User: The target is a bacterial thioredoxin: MKNIPLVDDHKNILTLTDKNFSHQTKNKLVLVDFWAEWCAPCRMMAPVLNDVASELSGNSFVGKVNIEQFDALAKTYKVRSIPTLILFKNGKEINRFVGVKNKDFLLREISKA
The starting antibody Fv is: VH: QVQLQESGPGLVKPSETLSLTCTVSGFSVSSYDLHWVRQAPGKGLEWLGVIERDGSTEYNTPFTSRLTISVDTSKNQFSLKLSSVTAADTAVYYCARERYLALDHWGQGTLVTVSS VL: EIVLTQSPDFQSVTPKEKVTITCRASQSVAFAVHWYQQKPDQSPKLLIKHVFASESGIPSRFSGSGSGTDFTLTINSLEAEDAATYYCQQNFELPLTFGQGTKLEIK

Backbone model:
Amino acid sequence: MKNIPLVDDHKNILTLTDKNFSHQTKNKLVLVDFWAEWCAPCRMMAPVLNDVASELSGNSFVGKVNIEQFDALAKTYKVRSIPTLILFKNGKEINRFVGVKNKDFLLREISKA
Amino acid sequence: QVQLQESGPGLVKPSETLSLTCTVSGFSVSSYDLHWVRQAPGKGLEWLGVIERDGSTEYNTPFTSRLTISVDTSKNQFSLKLSSVTAADTAVYYCARERYLALDHWGQGTLVTVSS
Amino acid sequence: EIVLTQSPDFQSVTPKEKVTITCRASQSVAFAVHWYQQKPDQSPKLLIKHVFASESGIPSRFSGSGSGTDFTLTINSLEAEDAATYYCQQNFELPLTFGQGTKLEIK
Repeated sequence: MKNIPLVDDHKNILTLTDKNFSHQTKNKLVLVDFWAEWCAPCRMMAPVLNDVASELSGNSFVGKVNIEQFDALAKTYKVRSIPTLILFKNGKEINRFVGVKNKDFLLREISKA
Repeated sequence: QVQLQESGPGLVKPSETLSLTCTVSGFSVSSYDLHWVRQAPGKGLEWLGVIERDGSTEYNTPFTSRLTISVDTSKNQFSLKLSSVTAADTAVYYCARERYLALDHWGQGTLVTVSS
Repeated sequence: EIVLTQSPDFQSVTPKEKVTITCRASQSVAFAVHWYQQKPDQSPKLLIKHVFASESGIPSRFSGSGSGTDFTLTINSLEAEDAATYYCQQNFELPLTFGQGTKLEIK
């Protein structure tokens, strides 16, 4: 767990902030990862989310909120464990997944939306 | 430097109200969720409640009728009032700050004894 | 309410030995477990947050592991200054709850 490196995000991943969150999640389907650099399971999720982002098309996206910088967003959505992945459809939370999830699971959940 | 310090009377009579203040420095009380935790002599830690940065409060179930947590942003303080105390309320009382989901800084604690 | 049960309640240990303290939750708390150290007559001190993440200034001999319901704090080579009571705590849901504590003493 502690040896998991922090990898760079895929170019298609949305970097979400308190200023762009509302705009970036409206009129879209966005799987939002709440994470932190000190979180080993979050670092485990990063390459999985890169693969998910590379396979998404149309109006579906992966976004990431760093809770060290934007803890107010984490509080707004009552995120109490990280990683937590929240699926937003047109700015509204429609599902959430707590903990580590694999690519196939996430792709299936996104396709069901 | 992040610091929290509890203050208030160390002796409270049964049936009266225990009143404590936590004075903080190095951060604003309006920026973090702030907790009260107590520890009876020789016993473990018991969570009492939280005042969240939006001003809402949540109290542990045994205390919902007796506990009030409040904040004074102008003094950078938050407070605890526990009414109708008994000897079972004798404990060291700690204030603590929540950051990144954990209680990362604690006050020194203050012993409050409930005795006639 | 989520109950955290620690094991052991008490352990007398020799310096340089490996110490393992367990914390079992009555239901899954994902990774929302934190560990605190409380030395005699002191306030609790956060050691490890979110199962794995050591706080700044915490010696590397302290590590955490687990997920879900079963969590472990490990002290790899005990030092005399580690004599203290250790608490696990969950914040997956309110009310926040602590384990009953594990007291370590030096032989």
How does it sit?

Advisor: All structures and outcomes here are computed predictions, untested by experiment. Numbering is sequential along each chain. H: and L: mark the antibody's heavy and light chains, and unprefixed residues are the target's.

H:Y100, L:K49, L:H50 and L:A53 surround W38. L:F31 lies against P41, P83 and V100, while H:L101, L:N91, L:F92 and L:L94 meet the loop carrying R80 and S81. Salt bridges join H:E52 to K75 and H:R53 to D71.

User: Does L:H50Y with L:E93W enhance binding?

Advisor: No, predicted binding is about the same, so the parent sequence stays. Tyrosine touches W38, S81 and I82 as histidine does, and tryptophan, like glutamate, only grazes R80. Added L:F92 contacts with R80 and V98 bring no evident gain.

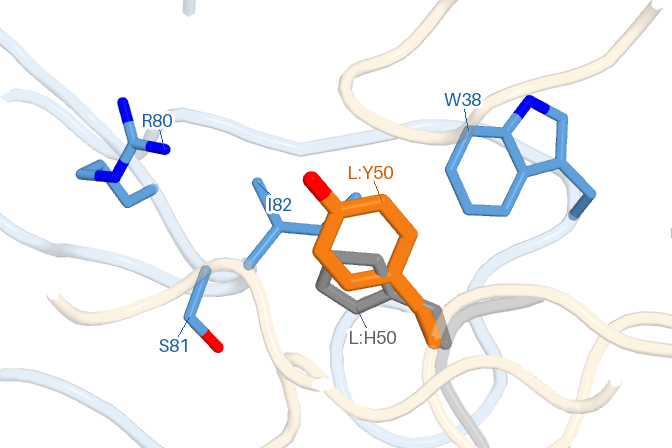
L:H50Y beside W38, S81 and I82, with the old side chain gray, the new one orange and target residues blue. Dashes in these pictures mark polar contacts in a single prediction; the description keeps to bonds found in a majority of the models.

User: Does binding survive H:Y100H with L:N91H intact?

Advisor: Yes, and it is predicted to improve. H:H100, in CDR-H3, keeps tyrosine's packing with W38 and E68 and adds a hydrogen bond to E68. L:H91 keeps the backbone hydrogen bond to R80 and bonds to it further. Either polar gain may outweigh L:H50 leaving S81 and I82. This design becomes the parent sequence.

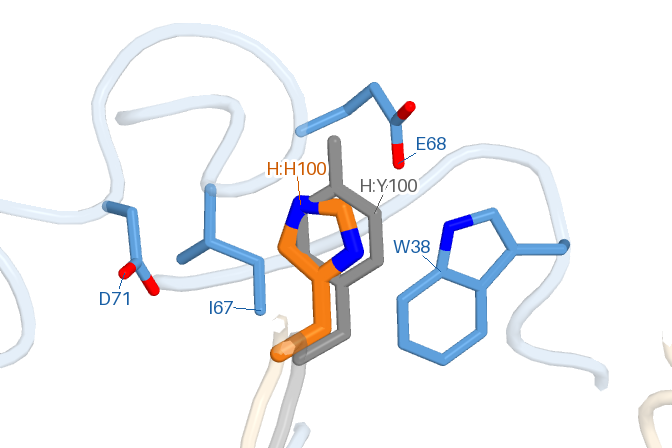
H:Y100H beside W38 and E68.

User: Any binding benefit from H:E52S with L:F52I?

Advisor: None, it's a large predicted liability. Serine gives up the K75 salt bridge, isoleucine trades M1 and P41 for K2, and L:F92 releases R80 and S81. Lost charge pairing and lost aromatic packing could both contribute.

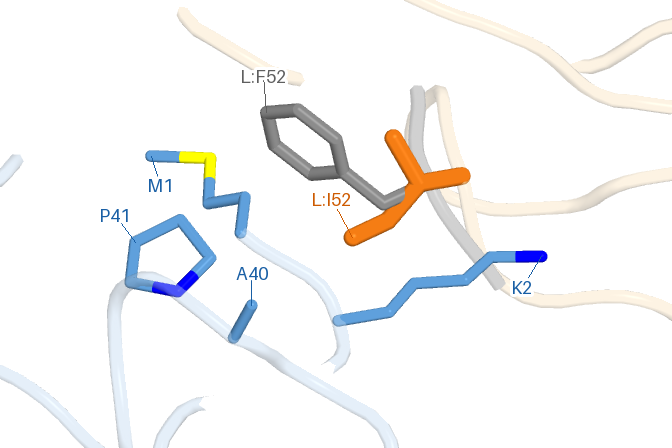
L:F52I near M1, K2 and P41.

User: Hypothetically, would L:E93D with L:L94F make binding worse or better?

Advisor: Worse, as modelled. In CDR-L3, aspartate still only brushes R80, and phenylalanine rests against it as leucine does. The contacts don't explain the decline.

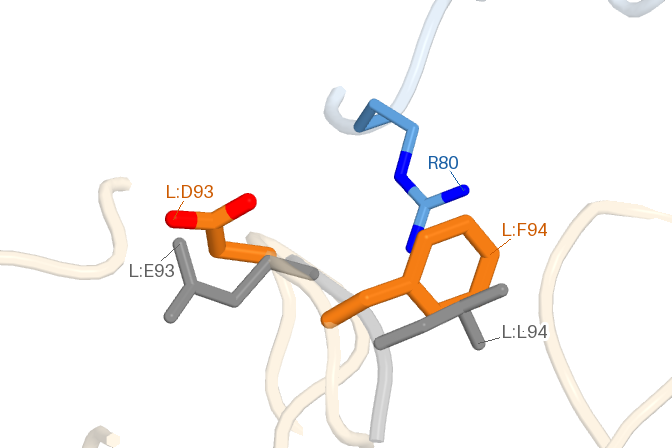
L:L94F and L:E93D beside R80.

User: Tell me plainly whether H:L101W with L:H50E helps or harms binding.

Advisor: It harms predicted binding. Tryptophan extends leucine's R80 contact across V79 to I82, and glutamate stays on W38 while hydrogen bonding to the I82 backbone. However, L:F31 loses its hydrogen bond to S81. Crowding or partly burying a charge may cost more than the new contacts return.

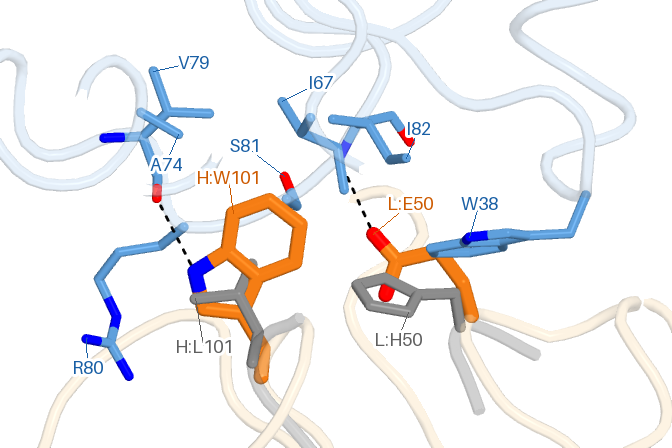
H:L101W and L:H50E with W38 and V79 to I82.

User: Does H:R53Y with L:F92D render the binder less effective?

Advisor: Yes, it is expected to bind less well. Tyrosine exchanges the D71 salt bridge for K75 packing and a hydrogen bond to T76. Aspartate keeps the backbone bond to R80 but loses phenylalanine's S81 contact. H:H100 also leaves W38, so poorer packing may be responsible.

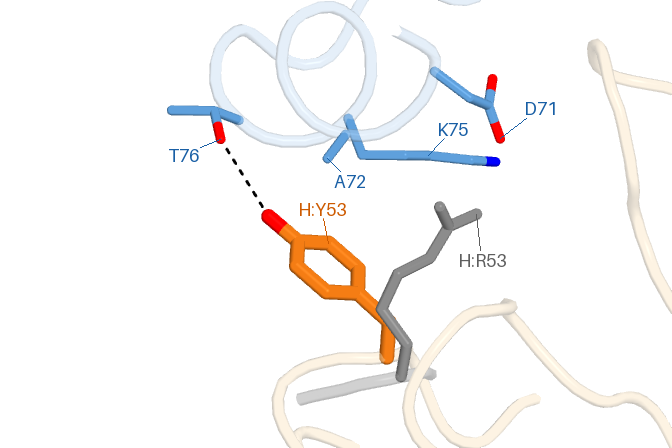
H:R53Y near D71, K75 and T76.

User: Does the design with H:E52Q and L:A32Q enhance binding?

Advisor: No, predicted binding falls sharply, and no reliable pose emerges. In the parent sequence, H:E52 pairs with K75 and L:A32 sits just beside R80 and S81. Neutralizing one or enlarging the other might disrupt the fit.

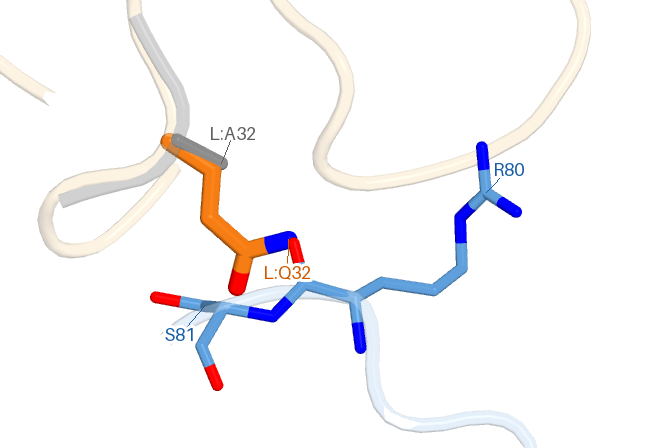
L:A32Q overlaid on the parent sequence's pose, beside R80 and S81.

User: Does binding hold up under H:R53L with H:L103I?

Advisor: Yes, and computed binding improves. Leucine gives up the D71 salt bridge to lie against K75, whose long hydrocarbon stem can suit a nonpolar neighbor. H:E52 gains a salt bridge with K78, and H:H100 gains I67 packing and a backbone hydrogen bond to D71, although L:H91 and L:F92 lose their backbone bonds to R80. Position H:103 has no lasting target contact either way, but could act indirectly. Both substitutions join the parent sequence.

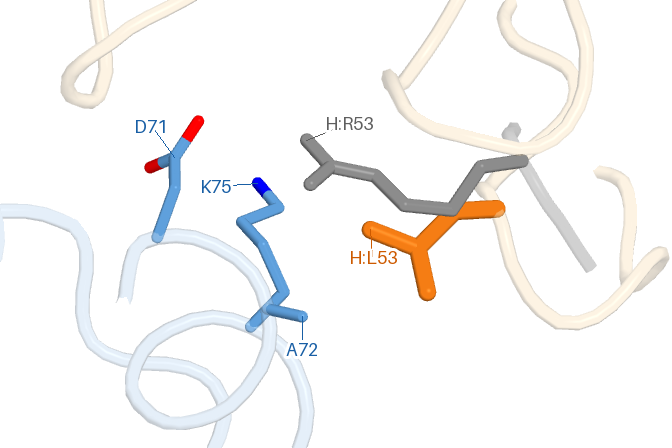
H:R53L near D71, A72 and K75.

User: Any benefit from combining H:L53E, H:R99N, H:H100F and L:L94D?

Advisor: None, it's a predicted liability. The new acids pair with K75 and R80, but H:E53 sits near the like charge of D71. Asparagine loses a glancing D71 contact, phenylalanine drops histidine's hydrogen bonds, and H:E52 and H:E98 lose salt bridges. These costs seem to outweigh the new pairings.

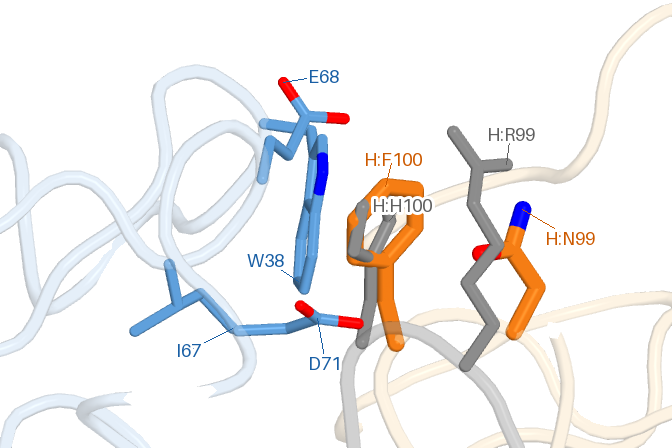
H:H100F and H:R99N near W38, E68 and D71.

User: Would H:H100Y with L:A53F make binding worse or better?

Advisor: Far worse, by prediction. Restoring tyrosine loses the W38 contact and the hydrogen bonds to E68. L:F53 touches W38 as alanine does, though its bulk may disturb the fit there.

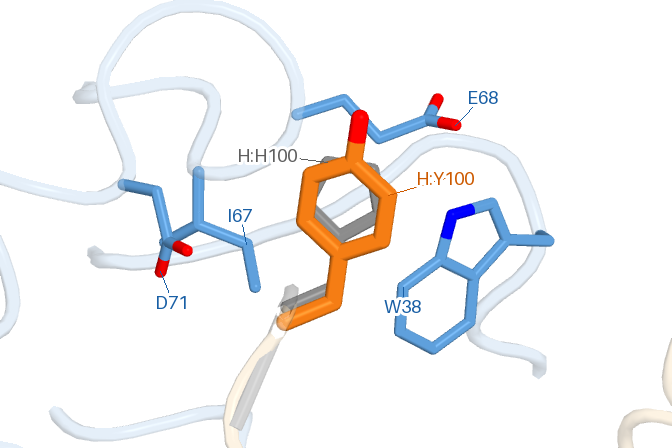
H:H100Y beside W38, I67, E68 and D71.

User: Plainly, does H:S28L with H:L34N help or harm?

Advisor: Neither, really, in the prediction. Both CDR-H1 positions lack lasting target contact before and after, which probably explains the tolerance. The parent sequence stays.

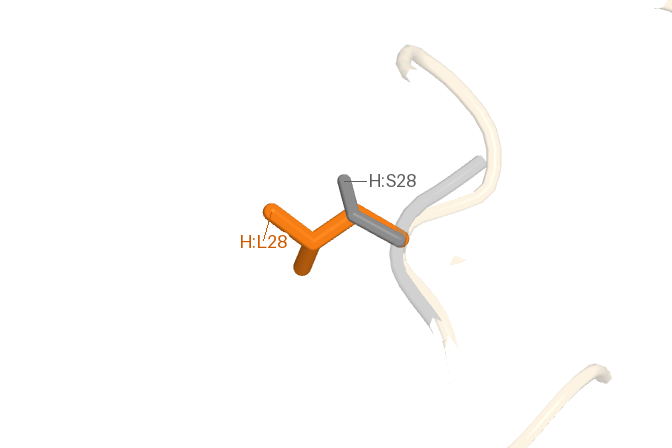
H:S28L, with no target residue close enough to draw.

User: Does L:A32Y with L:H91Q render the binder less effective?

Advisor: Yes, far less effective as modelled, with no dependable pose. In the parent sequence, alanine rests against S81 and histidine skims R80. Both larger residues at L:32 accompany an uncertain pose, suggesting limited room, though neither is tested alone.

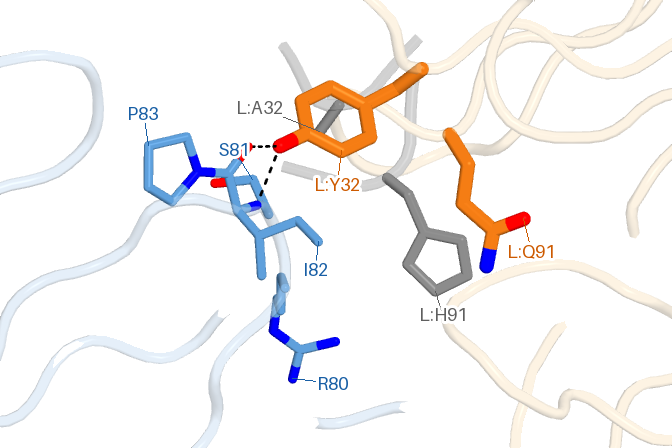
L:A32Y and L:H91Q near R80 to P83.

User: Does H:D33Y with H:H100R enhance binding?

Advisor: No, it reduces predicted binding. Tyrosine still touches K75 but cannot keep aspartate's salt bridge. Arginine retains W38 and pairs with E68, yet loses I67 and D71, suggesting that charge is no replacement for histidine's compact fit.

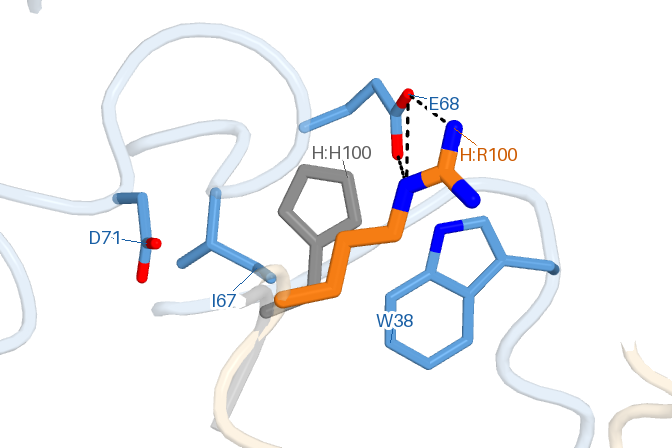
H:H100R beside W38, I67, E68 and D71.

User: Is binding intact after H:D54S, H:G55R, L:V33L and L:F92L?

Advisor: Yes, and it is predicted to strengthen. Where phenylalanine only skims R80 and V98, L:L92 makes a backbone hydrogen bond to R80. L:H91 regains its own, and H:L101 reaches K75. Leucine may let CDR-L3 settle closer, but the other substitutions, which make no lasting target contact, could contribute indirectly. All four enter the parent sequence.

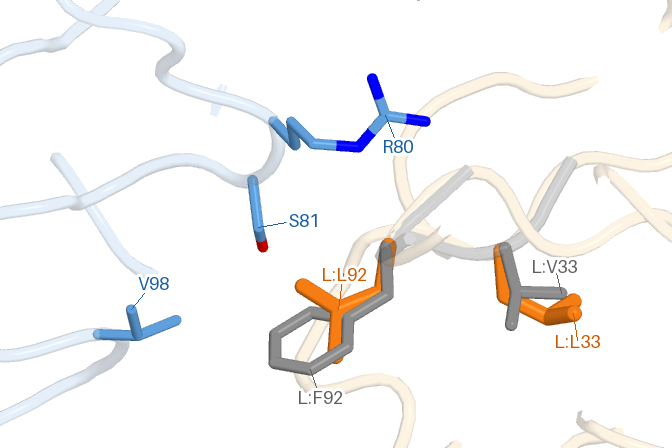
L:F92L and L:V33L with R80, S81 and V98.

User: Any binding benefit from L:V29Q with L:F52I?

Advisor: None, predicted binding weakens. Glutamine loses valine's faint S81 contact, and L:H91 loses its backbone bond to R80. Isoleucine again leaves P41, this time for M1 and K2, suggesting that a flat aromatic ring suits the proline better.

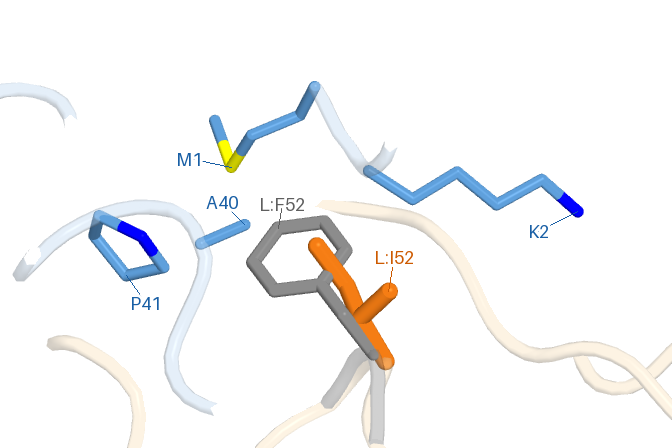
L:F52I near M1, K2 and P41.

User: Hypothetically, would H:H100Y with L:H50Y be worse or better?

Advisor: Far worse for computed binding. H:Y100 again loses W38 and the E68 hydrogen bonds. L:Y50 adds S81 and I82 to its W38 contact, but L:F31, L:A32 and L:H91 lose interactions with that loop. Since L:H50Y appears in an earlier neutral design, H:H100Y is the likelier cause, though the surroundings differ.

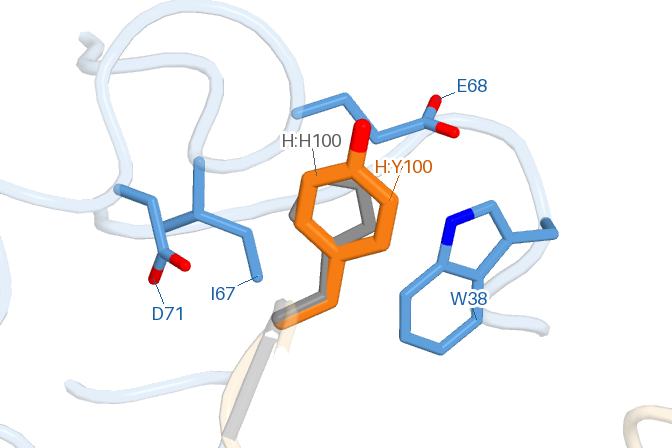
H:H100Y with W38, I67, E68 and D71.

User: Which design is best overall?

Advisor: The one carrying H:R53L, H:D54S, H:G55R, H:Y100H, H:L103I, L:V33L, L:N91H and L:F92L, which is predicted to bind far better than the start: VH: QVQLQESGPGLVKPSETLSLTCTVSGFSVSSYDLHWVRQAPGKGLEWLGVIELSRSTEYNTPFTSRLTISVDTSKNQFSLKLSSVTAADTAVYYCARERHLAIDHWGQGTLVTVSS VL: EIVLTQSPDFQSVTPKEKVTITCRASQSVAFALHWYQQKPDQSPKLLIKHVFASESGIPSRFSGSGSGTDFTLTINSLEAEDAATYYCQQHLELPLTFGQGTKLEIK

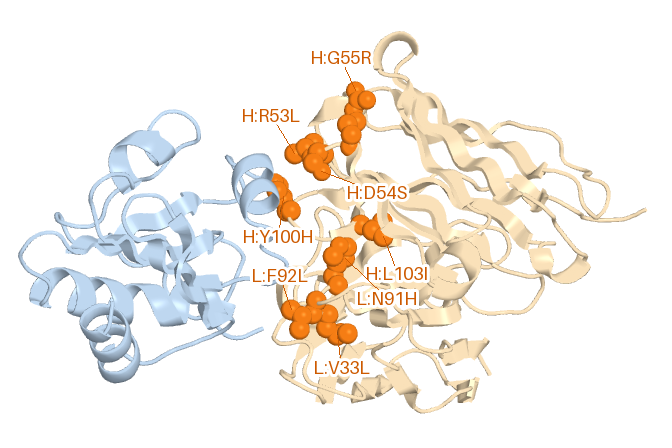
The final complex, with the target pale blue, the binder pale orange and side chains that differ from the start as orange spheres.

User: What does this target want from a binder?

Advisor: The predictions favor histidine at H:100, packing among W38, I67, E68 and D71 and hydrogen bonding to both acids. Around K75, they favor acids at H:33 and H:98 beside leucines at H:53 and H:101. Glutamate at H:52 also seems worth keeping, although it is not among the final contacts.

On the light chain, they favor aromatic rings at L:31 and L:52 against P41, with L:K49, L:H50 and L:A53 around W38. The loop carrying R80 and S81 appears to suit a small residue at L:32, backbone hydrogen bonds from L:H91 and L:L92, and leucine at L:94.

Because the substitutions come in groups, each preference is an inference. Together, the predictions argue against enlarging L:A32 or H:L101, removing the acids near K75, or trading away the contacts of H:H100 for new salt bridges.